The target is a co-chaperone DjlA N-terminal domain-containing protein from Candidatus Marinimicrobia.

Target sequence: MLIKYERAEDAFLAVAWAIVVADRVGSALERNFMHADVKSIALFNDYTEEEYSNMVGAMYMKANQTFLDESGVLIDERVLEMIAAVNDCLNSEDCLEVYRMAVGIACVDELCKEEIELLALLQSGLNIGETDAIEAHKEFKYMI

Starting antibody Fv, numbered sequentially along each chain: VH: EVQLVESGGGLVQPGGSLRLSCAASGYTYTNDASHWVRQAPGKGLEWIGGISLKNGRTIFSPKFKGRFTISADTSKNTAYLQMNSLRAEDTAVYYCAREEGDIAFLYWGQGTLVTVSS VL: DIQMTQSPSSLSASVGDRVTITCRASSSIGSNFLHWYQQKPGKAPKLLIYSASTLQSGVPSRFSGSRSGTDFTLTISSLQPEDFATYYCQQFFSGFTFGQGTKVEIK

A model of the two together, with the target as the first chain:
Amino acid sequence: MLIKYERAEDAFLAVAWAIVVADRVGSALERNFMHADVKSIALFNDYTEEEYSNMVGAMYMKANQTFLDESGVLIDERVLEMIAAVNDCLNSEDCLEVYRMAVGIACVDELCKEEIELLALLQSGLNIGETDAIEAHKEFKYMI
Amino acid sequence: EVQLVESGGGLVQPGGSLRLSCAASGYTYTNDASHWVRQAPGKGLEWIGGISLKNGRTIFSPKFKGRFTISADTSKNTAYLQMNSLRAEDTAVYYCAREEGDIAFLYWGQGTLVTVSS
Amino acid sequence: DIQMTQSPSSLSASVGDRVTITCRASSSIGSNFLHWYQQKPGKAPKLLIYSASTLQSGVPSRFSGSRSGTDFTLTISSLQPEDFATYYCQQFFSGFTFGQGTKVEIK
């Protein structure tokens, strides 16, 4: 299935799901922190709980048809395609914002190897400069 | 083997407060989540909320936000449920539960009864 | 929050019967974001099946979990005397919501 995102919301949710599932040793509670973090972003401010729930569920199903296997595990070769599709969907300002969101979600718990690798792929594929990446990690690392 | 033991339940009058404790033994958690679940007599299970043992961040079921708070003392391997402004409908057995990784509420205590009655 | 509706609320069955319990979410959830628990009177719940279909260690193979469309199903292929209990599904996609329970009673 070709990976393409029509709305910024879809691109943001695809990245959120990729980060959350990359941390296979994290708690199910981390998924709830993801929801809180995503809902705090201006892009999602005006959705009701039901609207948000349906959007995030629909995007998980799309992820499962594209870059997640049947068990919900990242398909390595499809991750690069997903990131390219996110880059095609978002302008450069939103690419930075989705990267900041990804760092925030990943830094709720201790970073695992898989999360570190995915953040590096996102930085490269979304053209996030080194200064901006350092600031994003600094902003969230010390919140813990 | 992991064991969870709840304590602090008992009889309390409406409007009162109570703090429940959940002491864990058999491991030290720094990366897991602790949860509180209640069950009114003859009724089903109801998730109250959870706390990350790594960073102290909490999430509550919308029903319970405001009157109940959850905290933890990782140095004592203990989670707490503070309940305020108790009502008769808060009468229930209160369980603590812990996740193991991303699996499930794998570990449960035996529960502690809270009775809210005049 | 996502509500979970179990069907049936109770059932009566005989030893050896095949028993099926269904859980449906009020909103879209992922195919693996559901657990099944067994609870006997006066006891804490016990995990049976996690991630929709994976048996927890020590759970007999007569228990199975599956998904069909929007429904999650717990099946007991041949009911045993120790299986008379109340069964709960729990979604963990967003929040942690239990179904209302299904009481399985001896006929």

All structures and binding outcomes below are predicted from models of the complex, not measured.

Variant 1 combines VH R57L, VH D102N and VL G95R. VH R57 lies against target F33 and forms a salt bridge with target D37, VH D102 grazes target R24, G26 and S27, and the VL G95 backbone hydrogen-bonds to target N32. Predicted binding is essentially unchanged, and the starting design remains the parent sequence. The pose shifts, with VH L57 meeting target L29 and D109 and VH I103 reaching target R31. New contacts may offset those lost at target F33 and D37.

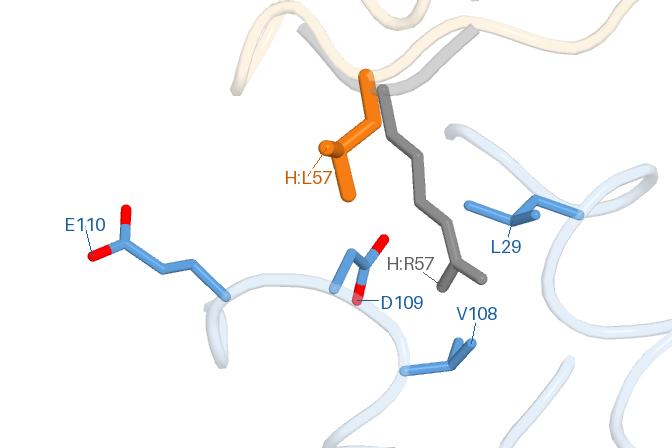
VH R57L near target L29 and D109, with the old binder superposed on the new pose (old side chain gray, new orange, target blue). Here and below, any dashes link polar atoms that lie close in one sampled model; the text follows the consensus of the predictions, so the two can differ.

Variant 2 carries VL F93L. This CDR-L3 phenylalanine rests on target W17, V56, G57 and Y60, and its backbone hydrogen-bonds to target H35. The score is about level, so the parent sequence stays. Leucine keeps only target V56 and Y60, while VL S28 gains a hydrogen bond to target N54. An aromatic ring appears dispensable here.

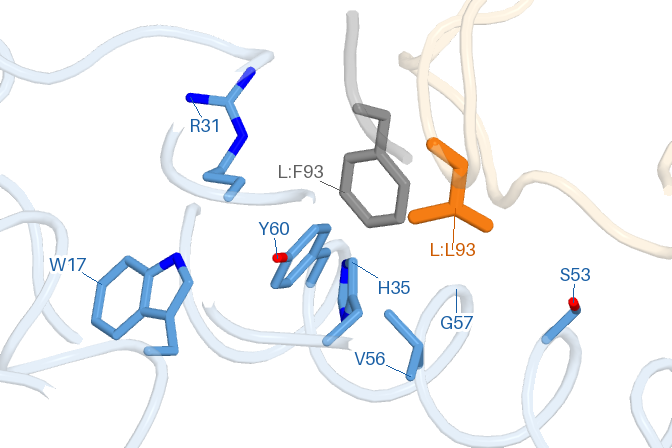
VL F93L with target W17, V56, G57 and Y60.

In variant 3, VH S52F replaces a CDR-H2 serine that contacts target F33. The modelled interface deteriorates sharply. No reliable pose emerges, perhaps because a ring cannot fit where serine sits.

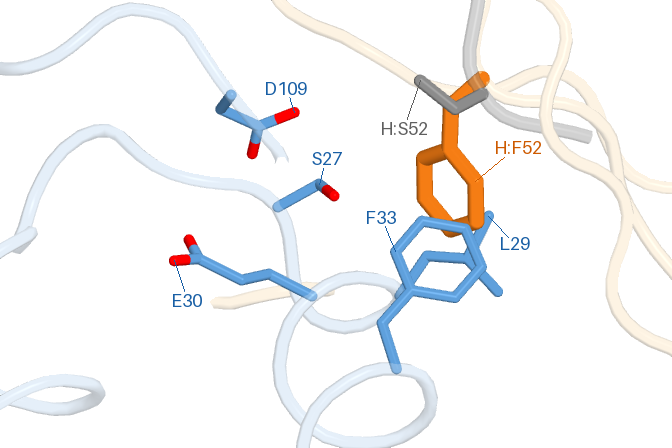
VH S52F near target L29 and F33, superposed on the parent pose.

Variant 4 introduces VH K54P, VL F92I and VL F93N. VH K54 skims target V108, D109 and E110, VL F92 contacts target R31 through side chain and backbone, and VL F93 covers the patch around target V56. The variant is far inferior by the score and cannot be placed confidently. Polar asparagine may suit that hydrophobic patch poorly, but no substitution is isolated.

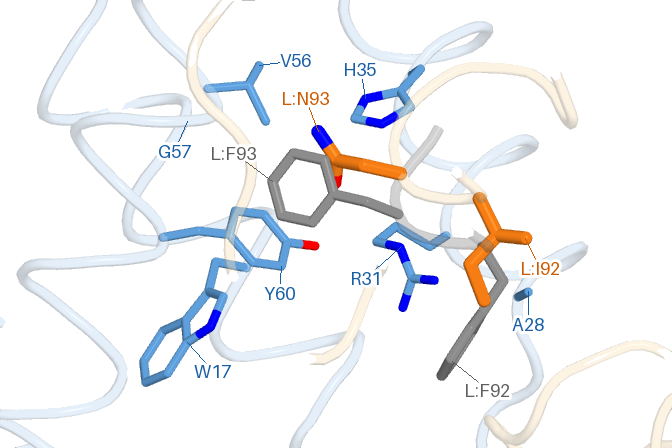
VL F93N and F92I with target W17, R31, V56 and Y60.

Variant 5, VL F93S, replaces the same ring over target W17, V56, G57 and Y60. It is predicted to bind more weakly. The backbone hydrogen bond to target H35 survives, but the position's packing disappears. Since leucine is tolerated, the site probably needs hydrophobic bulk.

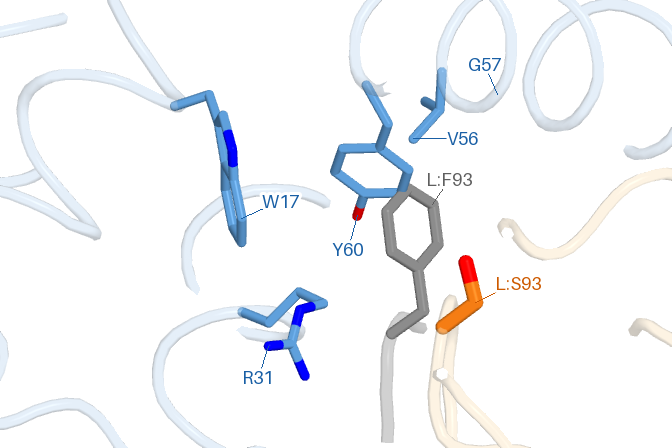
VL F93S with target W17, V56 and Y60.

Variant 6 makes VL S31R, at a CDR-L1 serine with no consistent target contact. Predicted binding is reduced. The pose becomes uncertain, and the contacts offer no explanation.

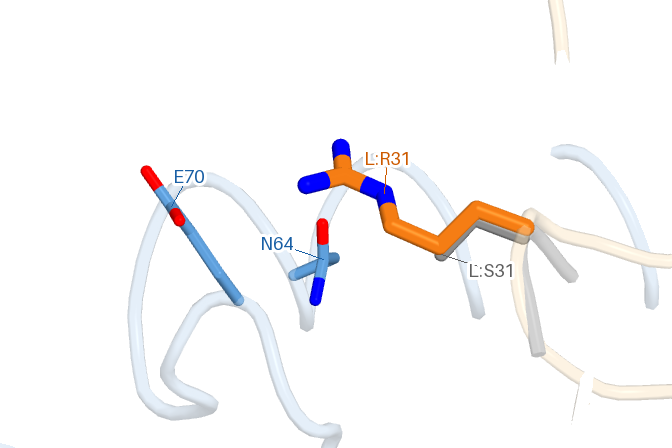
VL S31R near target N64 and E70, superposed on the parent pose.

Variant 7 joins VH S52Y, VH D102Y and VL F93L, whose original residues respectively contact target F33, brush the region around target G26 and cover the target V56 patch. Predicted binding is greatly reduced, and no dependable pose results. VL F93L alone is neutral, so suspicion falls on the tyrosines, particularly at VH 52, where phenylalanine is also unfavorable.

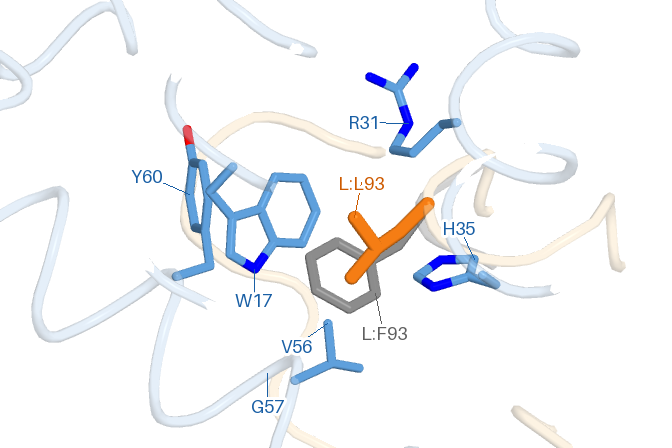
VL F93L near target W17, V56 and Y60, with the variant superposed on the parent pose.

In variant 8, VL G30R alters a CDR-L1 glycine that makes no persistent target contact. The variant is much inferior by the score. With no trustworthy pose the cause is unclear, although the loop may need glycine's flexibility or small size.

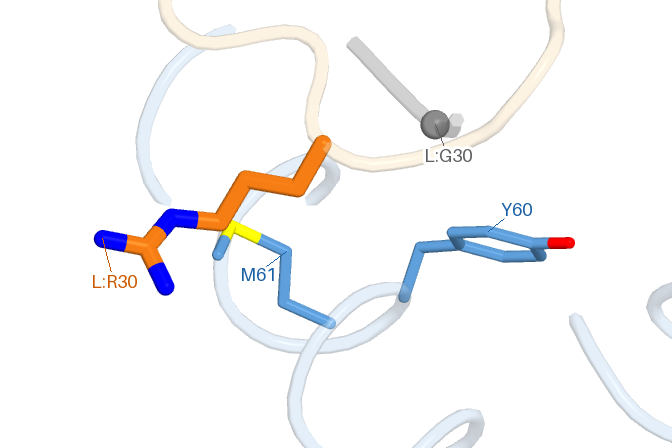
VL G30R near target Y60 and M61, superposed on the parent pose.

Variant 9, VH R57Y, exchanges the arginine that engages target F33 and D37. The modelled interface deteriorates. The binder moves, tyrosine settles against target D109, and VH S52 and VH I59 both leave target F33. Losing the salt bridge may loosen CDR-H2 from this site.

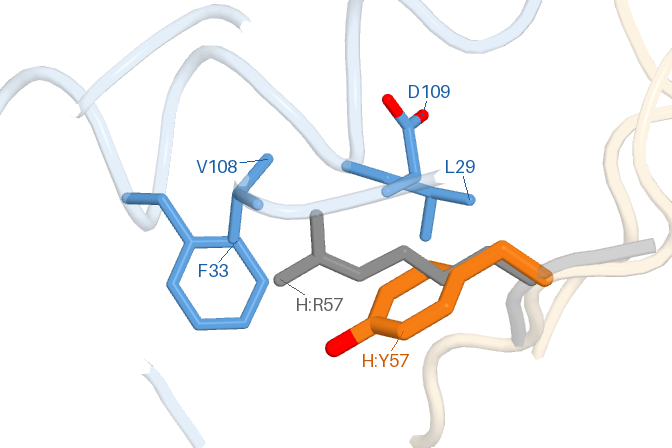
VH R57Y near target F33 and D109, with the old binder superposed on the new pose.

Variant 10 comprises VL F93L, VL S94L and VL F96L. VL F93 occupies the target V56 patch, VL S94 only grazes target N32 and H35, and VL F96 lies on target A28 and L29. It is predicted to bind more tightly and becomes the parent sequence. VL L94 now packs against target H35, Y52, S53 and V56, VL L93 retains target W17 and V56, and VL L96 has no stable contact. The added hydrophobic packing at VL 94 is a plausible cause, though that substitution is not tested alone.

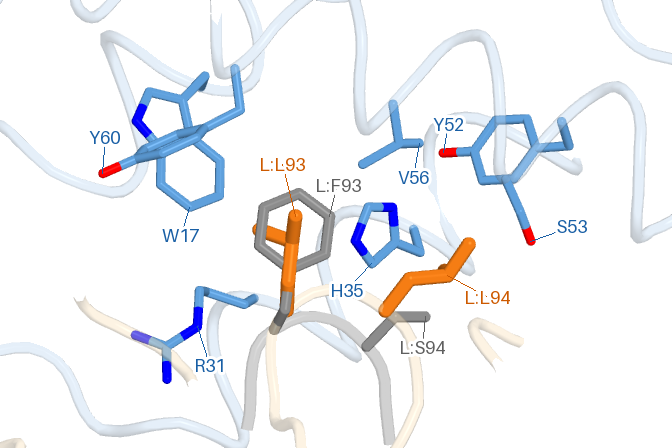
VL F93L and S94L with target W17, H35, Y52, S53 and V56.

Variant 11 carries VH I51L, at a residue only marginally in contact with target L29. Predicted binding hardly changes, and the substitution is not retained. Leucine makes the same faint contact, consistent with a conservative exchange at a peripheral position.

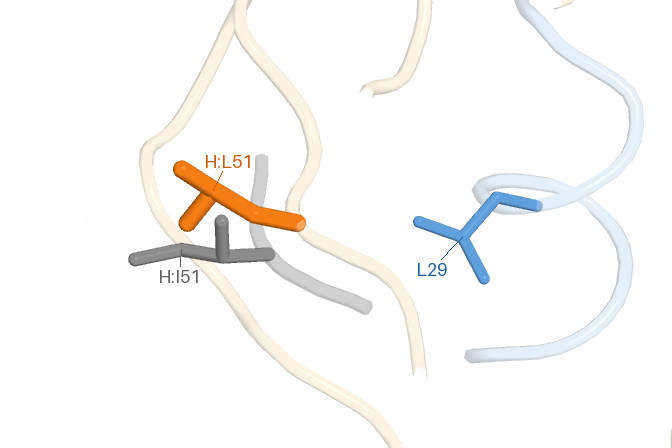
VH I51L with target L29.

Variant 12 brings together VL N32L, VL F92Y and VL L94A. In the parent sequence, VL N32 hydrogen-bonds to target Y60, VL F92 contacts target A28 and R31, and VL L94 sits against target H35, Y52, S53 and V56. The variant is predicted to bind far more weakly and has no well-defined pose. Removing a hydrogen-bonding group and shortening the leucine could both contribute, but the effects cannot be separated.

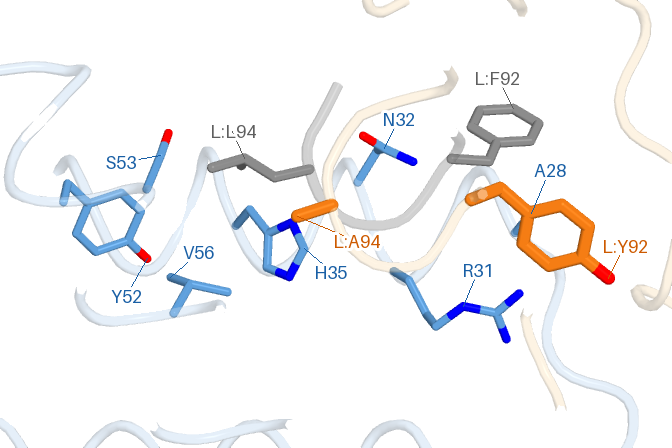
VL L94A and F92Y with target A28, R31, H35 and Y52.

In variant 13, VL F33L replaces a CDR-L1 ring lying against target W17, R31 and Y60. The modelled interface improves, and the substitution enters the parent sequence. Leucine keeps target W17 and Y60, while VL L93 gains target Y60 and VL L96 gains target A28. The smaller side chain may let CDR-L3 seat more closely.

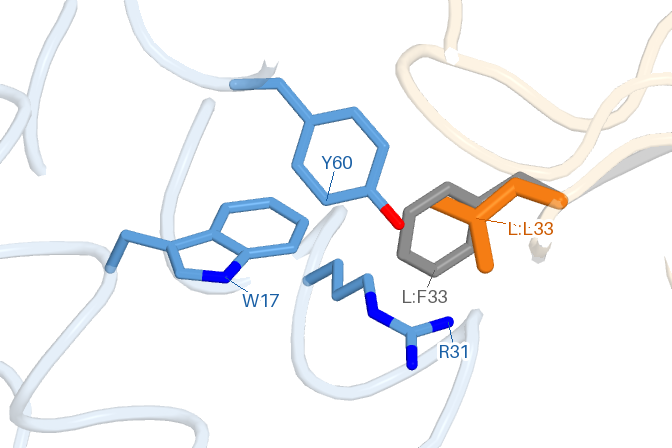
VL F33L with target W17, R31 and Y60.

Variant 14 applies VH R57L alone, again at the arginine contacting target F33 and D37. It is inferior by the score. Leucine still touches target F33, but the salt bridge is gone and VH S52 loses its contact with that ring. The charge probably helps in this pose, and the neutral result of variant 1 may reflect its other substitutions and shifted pose.

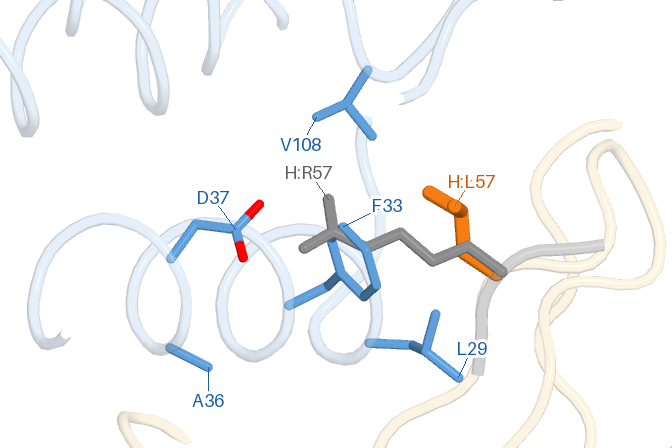
VH R57L with target F33 and D37.

Variant 15, VL F92D, changes a phenylalanine that now contacts only target A28. Predicted binding is improved, making this the new parent sequence. Aspartate keeps that contact, forms a salt bridge with target R31 and restores the backbone hydrogen bond to it. Pairing with the arginine's positive charge likely offers more than the ring does.

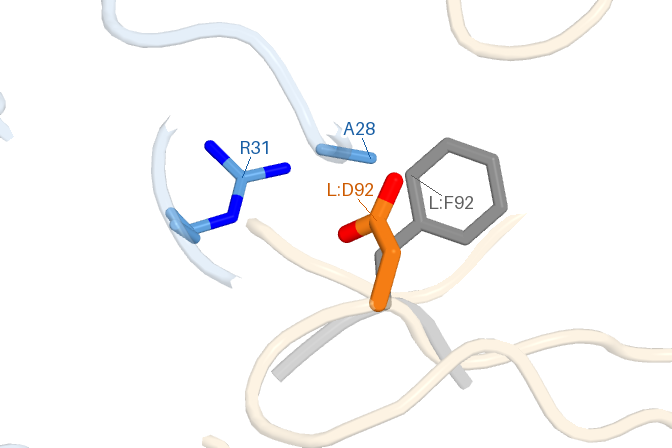
VL F92D with target A28 and R31.

Variant 16 introduces VL L94P where leucine meets target H35, Y52 and S53. The modelled interface deteriorates markedly. Proline keeps these contacts and adds target V56, but the backbone hydrogen bonds from VL D92 to target R31 and from VL L93 to target H35 vanish. Its constrained backbone probably distorts CDR-L3.

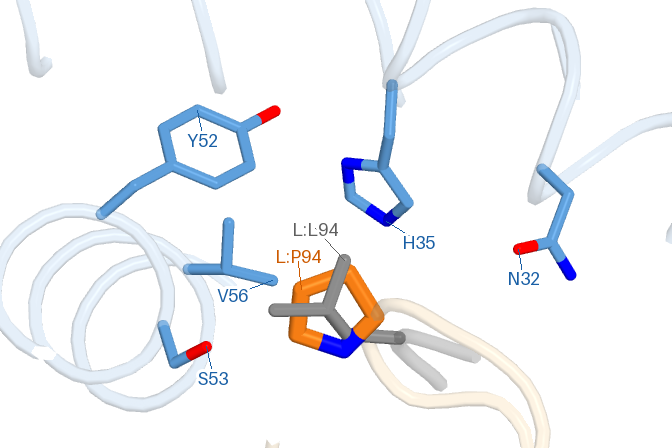
VL L94P with target H35, Y52, S53 and V56.

Variant 17 makes VH G50N, at a glycine in slight contact with target L29. Predicted binding is strongly reduced. Asparagine only brushes target L29 and N32, and target L29 loses VH H35 while gaining VH S52. A polar side chain may crowd the space around that leucine, although these small changes do not fully explain the drop.

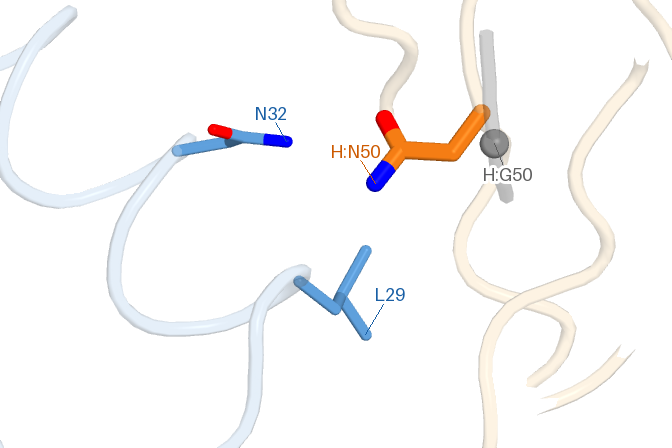
VH G50N with target L29 and N32.

The best design is variant 15, which carries VL F33L, F92D, F93L, S94L and F96L with VH unchanged. It is far superior to the starting design by the score, and its interface is modelled with confidence.

Final sequence: VH: EVQLVESGGGLVQPGGSLRLSCAASGYTYTNDASHWVRQAPGKGLEWIGGISLKNGRTIFSPKFKGRFTISADTSKNTAYLQMNSLRAEDTAVYYCAREEGDIAFLYWGQGTLVTVSS VL: DIQMTQSPSSLSASVGDRVTITCRASSSIGSNLLHWYQQKPGKAPKLLIYSASTLQSGVPSRFSGSRSGTDFTLTISSLQPEDFATYYCQQDLLGLTFGQGTKVEIK

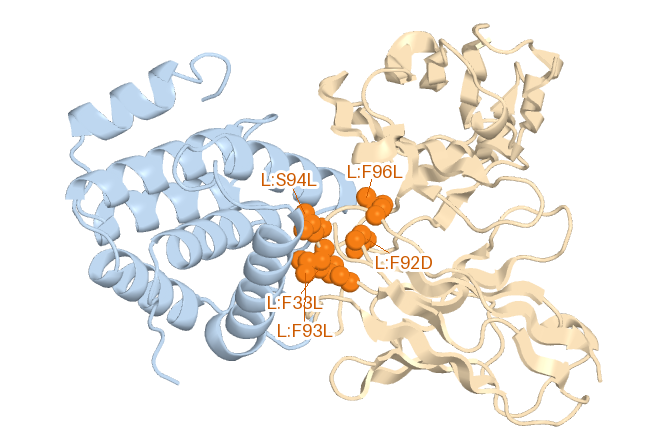
The final complex, with the target pale blue, the binder pale orange and the substituted side chains as orange spheres.

For this target, the predictions favor hydrophobic coverage of the helical surface formed by target W17, H35, Y52, V56 and Y60. Leucines at VL 33, 93 and 94 provide it without needing aromatic rings. They also favor complementary charges, with aspartate at VL 92 facing target R31 and arginine at VH 57 facing target D37. The best model further pairs VH K54 with target D109, caps the backbone of target A28 and L29 with VH E99, and places VH S52, R57 and I59 around target F33.

The predictions favor keeping VH 50, VH 52 and VL 30 small, and preserving the CDR-L3 backbone hydrogen bonds to target R31, N32 and H35. They disfavor a small polar residue at VL 93, proline at VL 94, arginine at VL 30 or 31, aromatic residues at VH 52, and removal of the VH 57 charge on its own.